# Side-chain replacements in a nanobody against an Alistipes DUF6908 protein

The target is a DUF6908 domain-containing protein from Alistipes.

Target sequence: MKSLDRRAAETLRALAAFRKTDIGCPDDPSLAVRFEIAGRTEGYTLLALTHFEPIDGRRLRAPEMHFAYVGRTGRFIPIHYRNDLLEIDSYSVIPATDSLRLRDAALQEVHLRHATRWLHRLGRHLSLLR

Starting nanobody, numbered sequentially like the target: QVQLQESGGGLVQAGGSLRLSCAASGGTISNYLMGWFRQAPGKEREFVAASRAGSSKTYYADSVRGRFTISRDNAKNTVYLEMNSLKPEDTAVYYCAAVDPEDLFGLFPEDFDFWGQGTQVTVSS

Backbone model:
């Protein structure tokens, strides 16, 4: 299982430091995100990052990603990608009760590439987030 | 590399209609997710509409839903945006964009690989 690079991890920590779920961007609504702690287990903390797009009278998750934070190592592992426009909702790593199980290594690399691009973008615009 | 060129913009009175065209060359639109974005002065580009490759599925921003229609003509390698009941807040430069659906991550402008030059739509009150 591969983890986020340093820049992406720092961005995710910065989002957590807002200490709120809904992080907006009045100047650029495409940067707005919902950040949530989705659960904790003995071995890791589950995090969710979501952008909602108002399409066809709905709030589509486009995208949503989940991360497992491993406190012992300080690593963030991308494990999930959802895009309601593409009708994708898939896990590359299974968050079991006390462990993370790699389900699909090639898919996990796709999830890592998605997360890297998204978090690098958010990181470049952190000063605009509120 | 697919190249995109918009046309059909202009000045129209509120309540009026326009049809934008996006002609593609150097590739076929049937393989792409095709989208329209717009950018008003002093604002970011925003999503307007998308047409998914290989299906009849279309998506609209809430601000245009029921007024705008995206369509394709694969034989002409062209995408259209029919805009009805136009409002002054629809005034913007309209951009056609394309992405391979396997590469799509979200509806952010940077997720689209190919862009037209834009066409101005101005809606007067």
């Amino acid at each position: 299982m591969k983890s986020l690079d340093r820049r992406a991890a720092e961005t995710l920590r910065a989002l957590a430091a807002f200490r709120k779920t809904d992080i907006g961007c009045p100047d650029d609504p495409s940067l707005a995100v919902r950040f949530e702690i989705a659960g904790r287990t003995e071995g890791y903390t589950l995090l969710a990052l979501t952008h909602f797009e108002p399409i066809d009278g709905r709030r589509l998750r486009a995208p949503e990603m989940h991360f497992a934070y491993v406190g012992r190592t300080g690593r963030f592992i991308p494990i999930h990608y959802r895009n309601d426009l593409l009708e994708i909702d898939s896990y590359s790593v299974i968050p079991a009760t006390d462990s993370l199980r790699l389900r699909d290594a090639a898919l996990q690399e796709v999830h890592l590439r998605h997360a890297t691009r998204w978090l690098h973008r958010l990181g470049r615009h952190l000063s605009l987030l509120r | 590399q697919v190249q995109l060129q918009e046309s059909g913009g202009g000045l129209v009175q509120a309540g009026g209609s326009l049809r934008l065209s996006c002609a593609a060359s150097g590739g076929t639109i049937s393989n792409y997710l095709m989208g329209w974005f717009r950018q008003a002065p002093g604002k970011e580009r925003e999503f307007v509409a998308a047409s998914r490759a290989g299906s009849s599925k279309t998506y609209y921003a809430d601000s245009v839903r029921g007024r705008f229609t995206i369509s394709r003509d694969n034989a002409k390698n062209t995408v259209y945006l029919e805009m009805n009941s136009l409002k002054p807040e629809d005034t913007a430069v309209y951009y056609c964009a394309a992405v391979d659906p396997e590469d799509l991550f979200g509806l952010f402008p940077e997720d689209f690989d190919f862009w037209g030059q834009g066409t101005q739509v101005t809606v007067s009150s």

All structures here, and all verdicts on whether binding rises, falls or holds, come from computation rather than measurement.

## Step 1: E110K

Replacing Glu110 in the binder's CDR3 with lysine makes predicted binding much weaker. The glutamate lies against Arg121 on a target helix and forms a salt bridge with it. Lysine yields no reliable pose, plausibly because it brings positive charge to an arginine-rich surface. The starting design remains the parent, the best design so far.

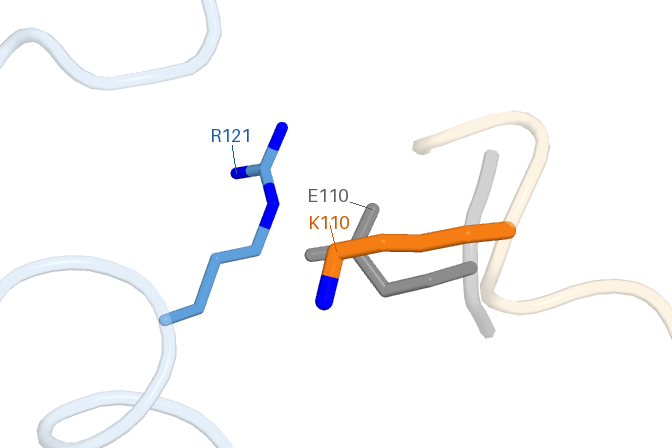
E110K near target Arg121, with the old side chain gray, the new one orange and target residues blue. In every panel, a dashed line is a polar contact in that particular model; a bond that most other predictions lack is treated as absent in the text.

## Step 2: L104P, L107T and E110I

Together, the CDR3 replacements L104P, L107T and E110I are predicted to diminish binding. Proline gives up Leu104's backbone hydrogen bond to target Tyr81 and its packing on Leu86. Thr107 leaves target Leu85 and only grazes His114, while Ile110 cannot keep the salt bridge to Arg121. The binder shifts and its framework Glu44 pairs with that arginine instead. No single replacement can be blamed, and none is kept.

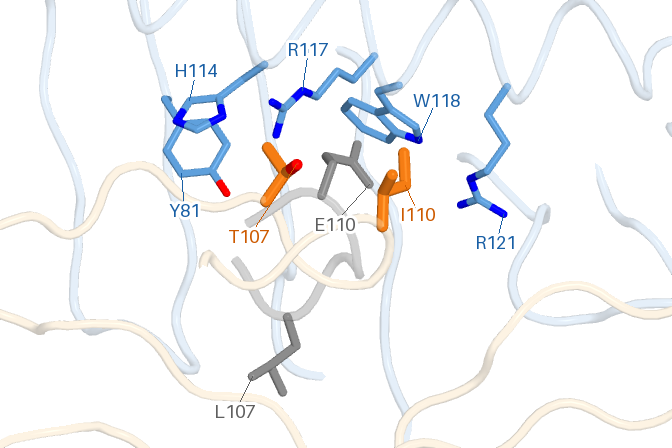
L107T and E110I with target Tyr81, His114, Arg117, Trp118 and Arg121, the old binder overlaid on the new pose.

## Step 3: F105L

With F105L in CDR3, predicted binding is stronger. Phe105 packs against target Pro63, Met65, Tyr81, His114 and Trp118, between strands and a helix. Leucine lets go of the Met65 and Tyr81 packing but retains the rest, along with backbone hydrogen bonds to Tyr81 and Asn83.

The binder's Asp103 also gains a backbone hydrogen bond to target Arg117, and its Leu107 reaches Ile55. The smaller hydrophobic side chain may let the surrounding loop settle better. This variant becomes the parent.

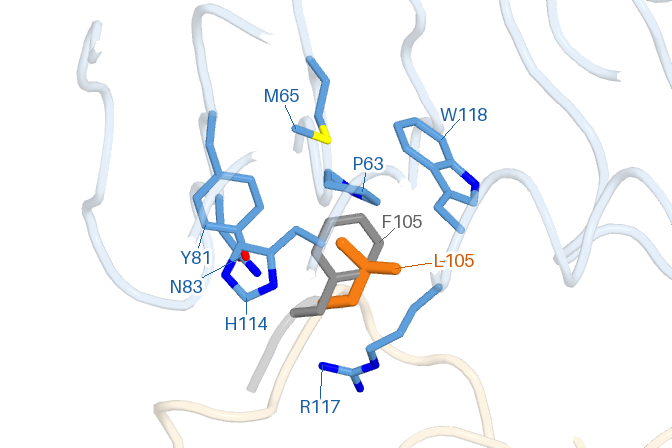
F105L among target Pro63, Met65, Tyr81, Asn83, His114, Arg117 and Trp118.

## Step 4: L104P, E110I and D111E

Combining L104P, E110I and D111E is predicted to diminish binding sharply. Pro104 again has no lasting contact. Ile110 trades salt bridges with target Arg121 and Arg124 for packing on Tyr81 and His114, whereas Glu111 preserves the aspartate's bridge to Arg117. The pose moves, and binder Leu105 loses target Pro63. The lost anchors at 104 and 110 are plausible causes, though their effects cannot be separated. The parent stands.

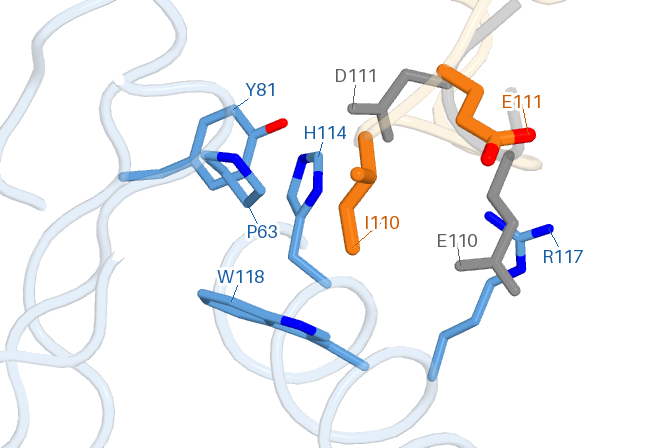
E110I and D111E with target Pro63, Tyr81, His114, Arg117 and Trp118, the old binder overlaid on the new pose.

## Step 5: L107T

On its own, L107T leaves predicted binding much weaker. The parent's leucine rests on target Glu53 and Ile55 in a strand and Leu85 in a loop. Threonine touches Pro63 instead. Shorter, more polar and branched next to the backbone, it seems unable to cover the same patch, so leucine stays.

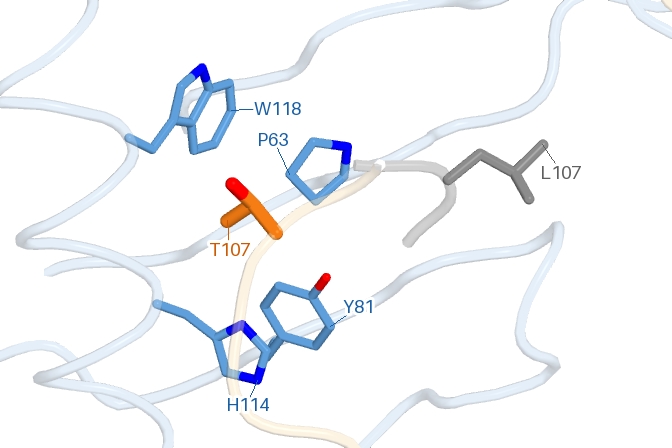
L107T with target Pro63, Tyr81, His114 and Trp118, the old binder overlaid on the new pose.

## Step 6: Y59E, P101F and E110W

When Y59E in CDR2 joins P101F and E110W in CDR3, predicted binding is far weaker, with no dependable pose. In the parent, Tyr59 packs on target Ile55 and Leu85 and hydrogen-bonds to the Leu85 backbone, while Pro101 only brushes Leu86. Putting a charge by that hydrophobic patch, changing the loop's proline or removing Glu110's salt bridges could each contribute. The set is discarded.

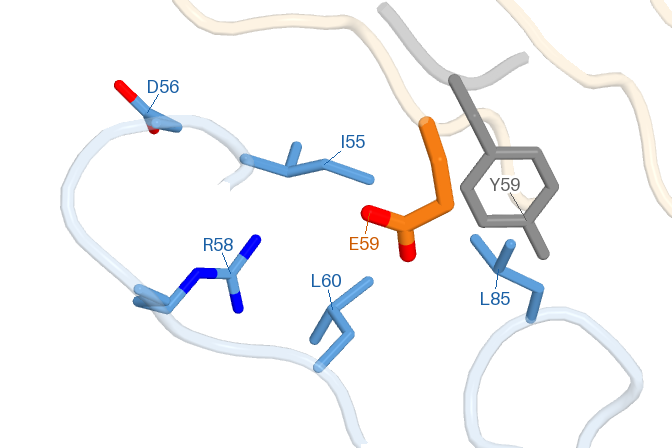
Y59E near target Ile55, Asp56, Arg58, Leu60 and Leu85.

## Step 7: V99I, D111E and D113N

The CDR3 replacements V99I, D111E and D113N are together predicted to boost binding. Binder positions 99 and 113 make no persistent target contact before or after, and the longer Glu111 keeps the salt bridge to Arg117. Elsewhere, binder Tyr59 gains packing on target Leu60 and binder Leu104 on Leu85, while Leu105 loses its backbone bond to Tyr81.

A subtle reshaping of the loop is possible, but the contacts do not show which replacement helps. All three pass into the new parent.

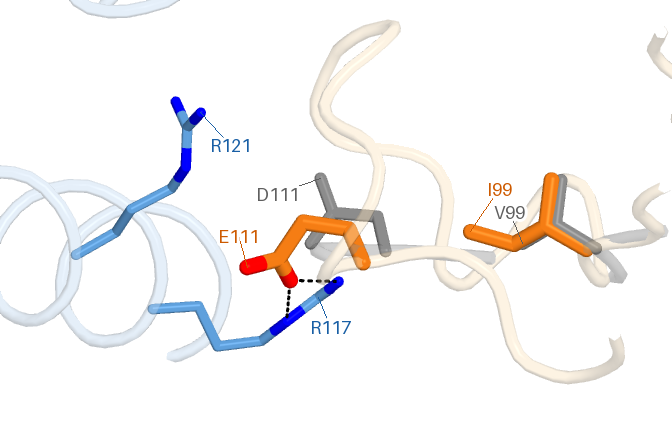
D111E and V99I, shown with target Arg117 and Arg121.

## Step 8: F108L

Predicted binding becomes much weaker with F108L. The CDR3 phenylalanine packs among target Ser30, His51, Pro63, Trp118 and Arg121, and leucine gives no trustworthy pose. This site probably needs the size or flat face of the ring, which hydrophobicity alone cannot supply. Phe108 is retained.

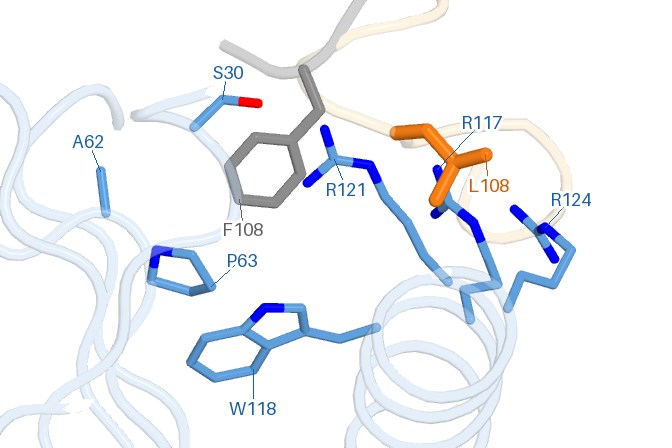
F108L with target Ser30, Ala62, Pro63, Arg117, Trp118, Arg121 and Arg124, the variant overlaid on the parent's pose.

## Step 9: L107I

The replacement L107I is predicted to diminish binding greatly. Leucine packs on target Glu53 and Leu85, whereas isoleucine merely skims His114, and binder Leu105 loses Pro63. Since the two side chains are isomers, shape is the likely issue: isoleucine, like threonine in step 5, branches at the beta carbon. The parent is unchanged.

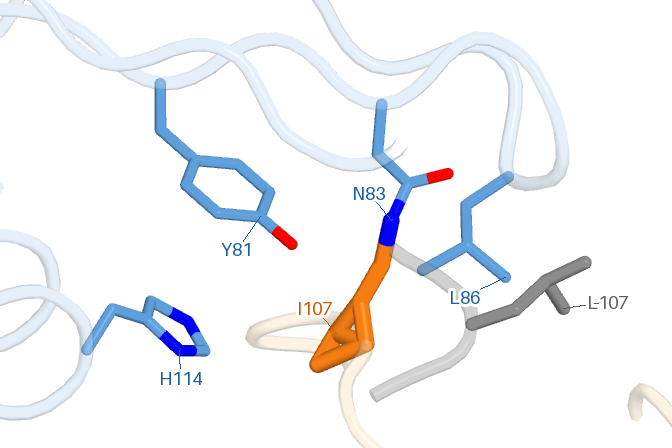
L107I with target Tyr81, Asn83, Leu86 and His114, the old binder overlaid on the new pose.

## Step 10: L105M

Under L105M, predicted binding is far weaker. Methionine keeps leucine's packing on target His114, Arg117 and Trp118 and its backbone bond to Asn83, even regaining the one to Tyr81. However, it misses Pro63, and the binder's Leu104 and Leu107 lose target Leu85 and Glu53, respectively. A flexible, unbranched chain may seat the loop less well. The replacement is dropped.

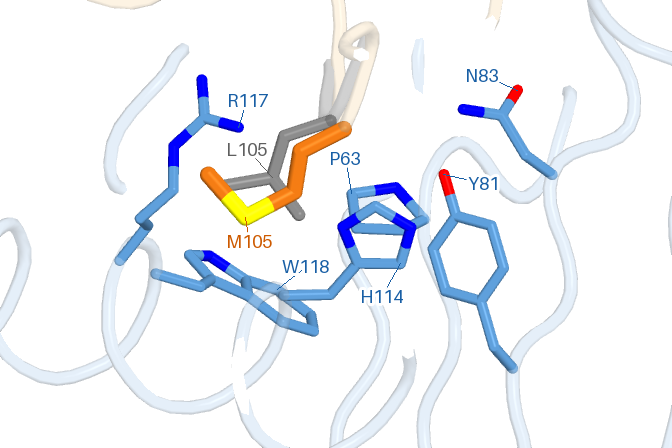
L105M among target Pro63, Tyr81, Asn83, His114, Arg117 and Trp118.

## Step 11: L105D

Introducing L105D is predicted to diminish binding severely, and no convincing pose emerges. Although target Arg117 is close, leucine also packs against Pro63, His114 and Trp118. Burying a carboxylate among these rings probably costs more than the nearby positive charge can repay. The parent keeps its leucine.

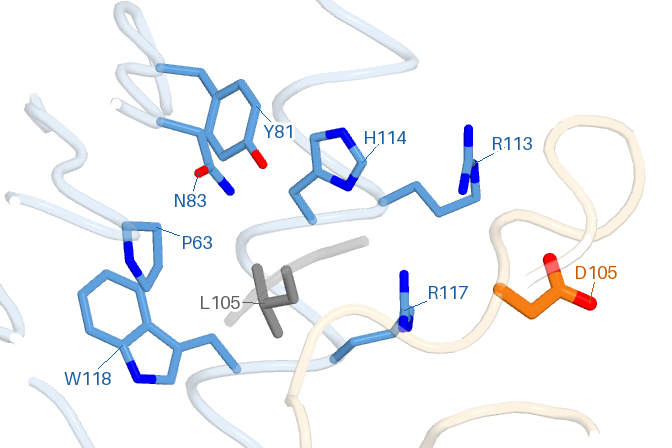
L105D with target Pro63, Tyr81, Asn83, Arg113, His114, Arg117 and Trp118, the variant overlaid on the parent's pose.

## Step 12: L105F

Restoring the original residue with L105F makes predicted binding much weaker. The ring recovers its packing on target Met65 and Tyr81 but not leucine's on Arg117. Binder Tyr59 also loses target Leu60, and Leu104 loses Leu85. As in step 3, the bulkier residue touches more of the target yet fares worse, perhaps by displacing its neighbors. The reversion is not kept.

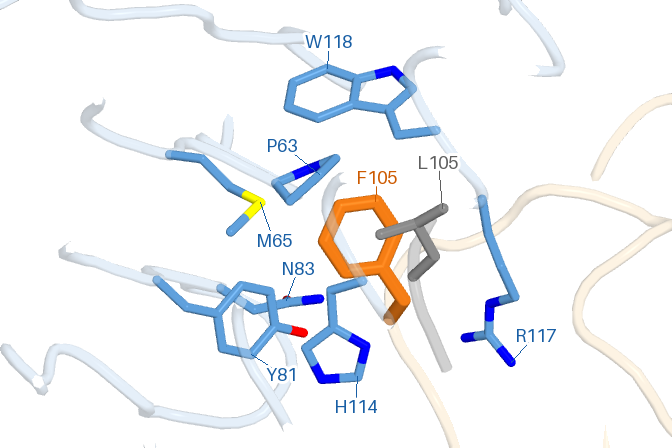
L105F among target Pro63, Met65, Tyr81, Asn83, His114, Arg117 and Trp118.

## Step 13: R52I, L105E and F108V

With R52I, L105E and F108V, predicted binding is far weaker and the pose is unresolved. The set removes CDR2 Arg52's salt bridge to target Glu87, puts a charge in Leu105's packing site and shrinks Phe108. The last two changes echo steps 11 and 8, but the cost of R52I alone is unknown. The parent carries on.

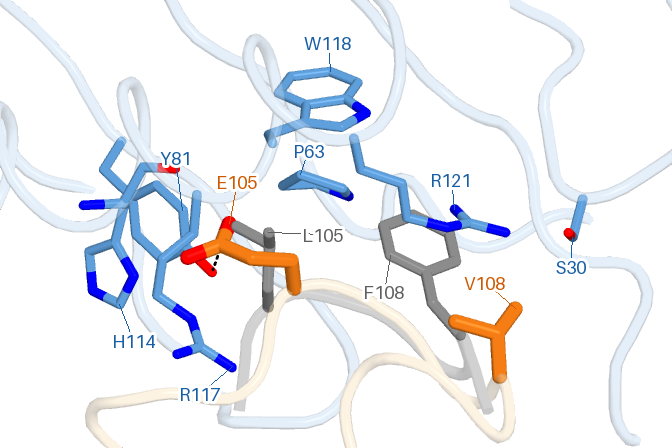
L105E and F108V near target Ser30, Pro63, Tyr81, His114, Arg117, Trp118 and Arg121.

## Step 14: L104P, F108G and E111D

The combination of L104P, F108G and E111D is predicted to diminish binding greatly, leaving no credible pose. Proline lacks the backbone NH that could bond to target Tyr81, and glycine removes the ring that lies against Trp118. Aspartate at 111 paired with Arg117 in earlier designs, so it seems the least likely culprit. None of the three is adopted.

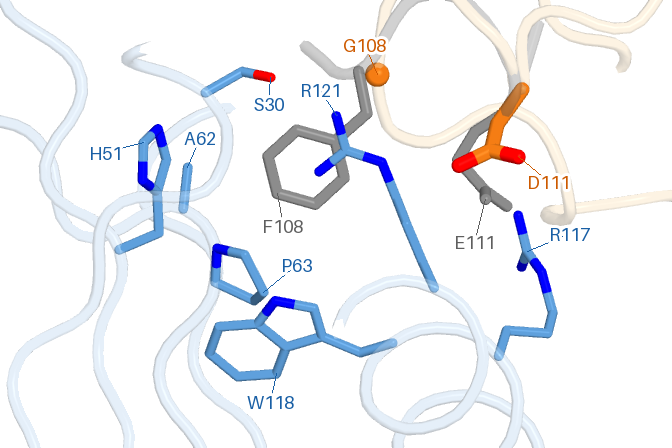
F108G and E111D with target Ser30, His51, Ala62, Pro63, Arg117, Trp118 and Arg121, the variant overlaid on the parent's pose.

## Step 15: L104M

For L104M, predicted binding is weaker. Methionine preserves both the backbone hydrogen bond to target Tyr81 and the packing on Leu85 and Leu86, so the contacts do not explain the decline. Its extra flexibility may carry a cost. Leu104 remains.

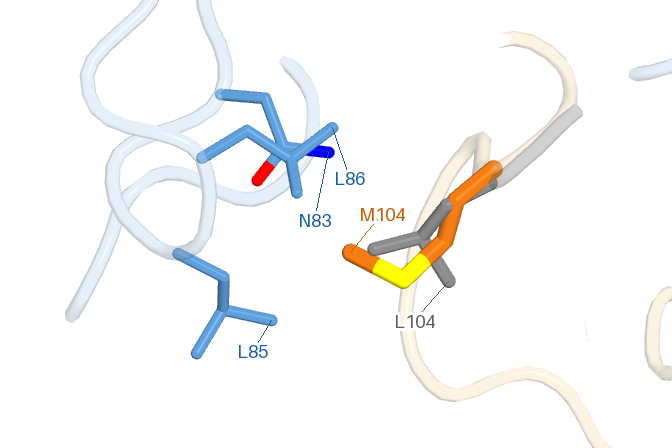
L104M beside target Asn83, Leu85 and Leu86.

## What this target wants from a binder

The best design is the parent from step 7, carrying V99I, F105L, D111E and D113N. Its predicted binding is much stronger than the starting nanobody's, and its modelled interface is moderately confident.

Final sequence: QVQLQESGGGLVQAGGSLRLSCAASGGTISNYLMGWFRQAPGKEREFVAASRAGSSKTYYADSVRGRFTISRDNAKNTVYLEMNSLKPEDTAVYYCAAIDPEDLLGLFPEEFNFWGQGTQVTVSS

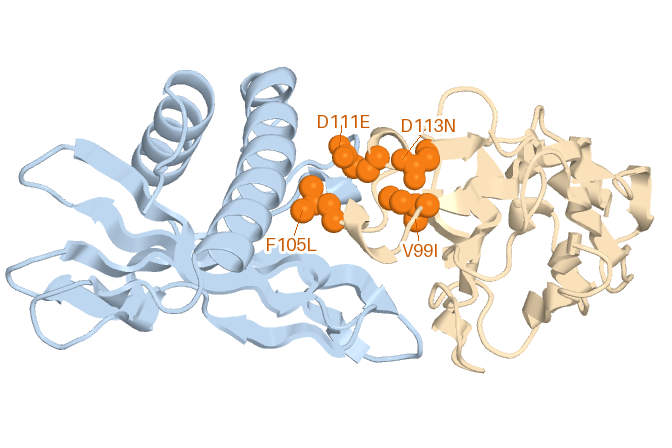
The final complex, with the target pale blue, the binder pale orange and side chains that differ from the start as orange spheres.

The predictions favor a precisely shaped hydrophobic CDR3. They prefer leucine at binder position 104 against target Leu85 and Leu86, at 105 against Pro63, His114, Arg117 and Trp118, and at 107 against Glu53 and Leu85. At 108 they prefer phenylalanine, packed by His51, Pro63 and Trp118.

Beside this core, they favor acidic residues at binder positions 110 and 111, facing target Arg121 and Arg117. In CDR2, Tyr59 covers target Ile55, Leu60 and Leu85, while Arg52 and Lys57 pair with Glu87. Framework Tyr60 and Asp62 hydrogen-bond to the target's Asp56 loop. None of these CDR2 or framework residues is tested alone.

The predictions argue against positive charge at 110, a charged, aromatic or methionine side chain at 105, beta branching at 107 and smaller residues at 108. At 104, methionine is disfavored, as is every combination containing proline. Even conservative exchanges matter at this site, where fit appears to count for more than hydrophobicity alone.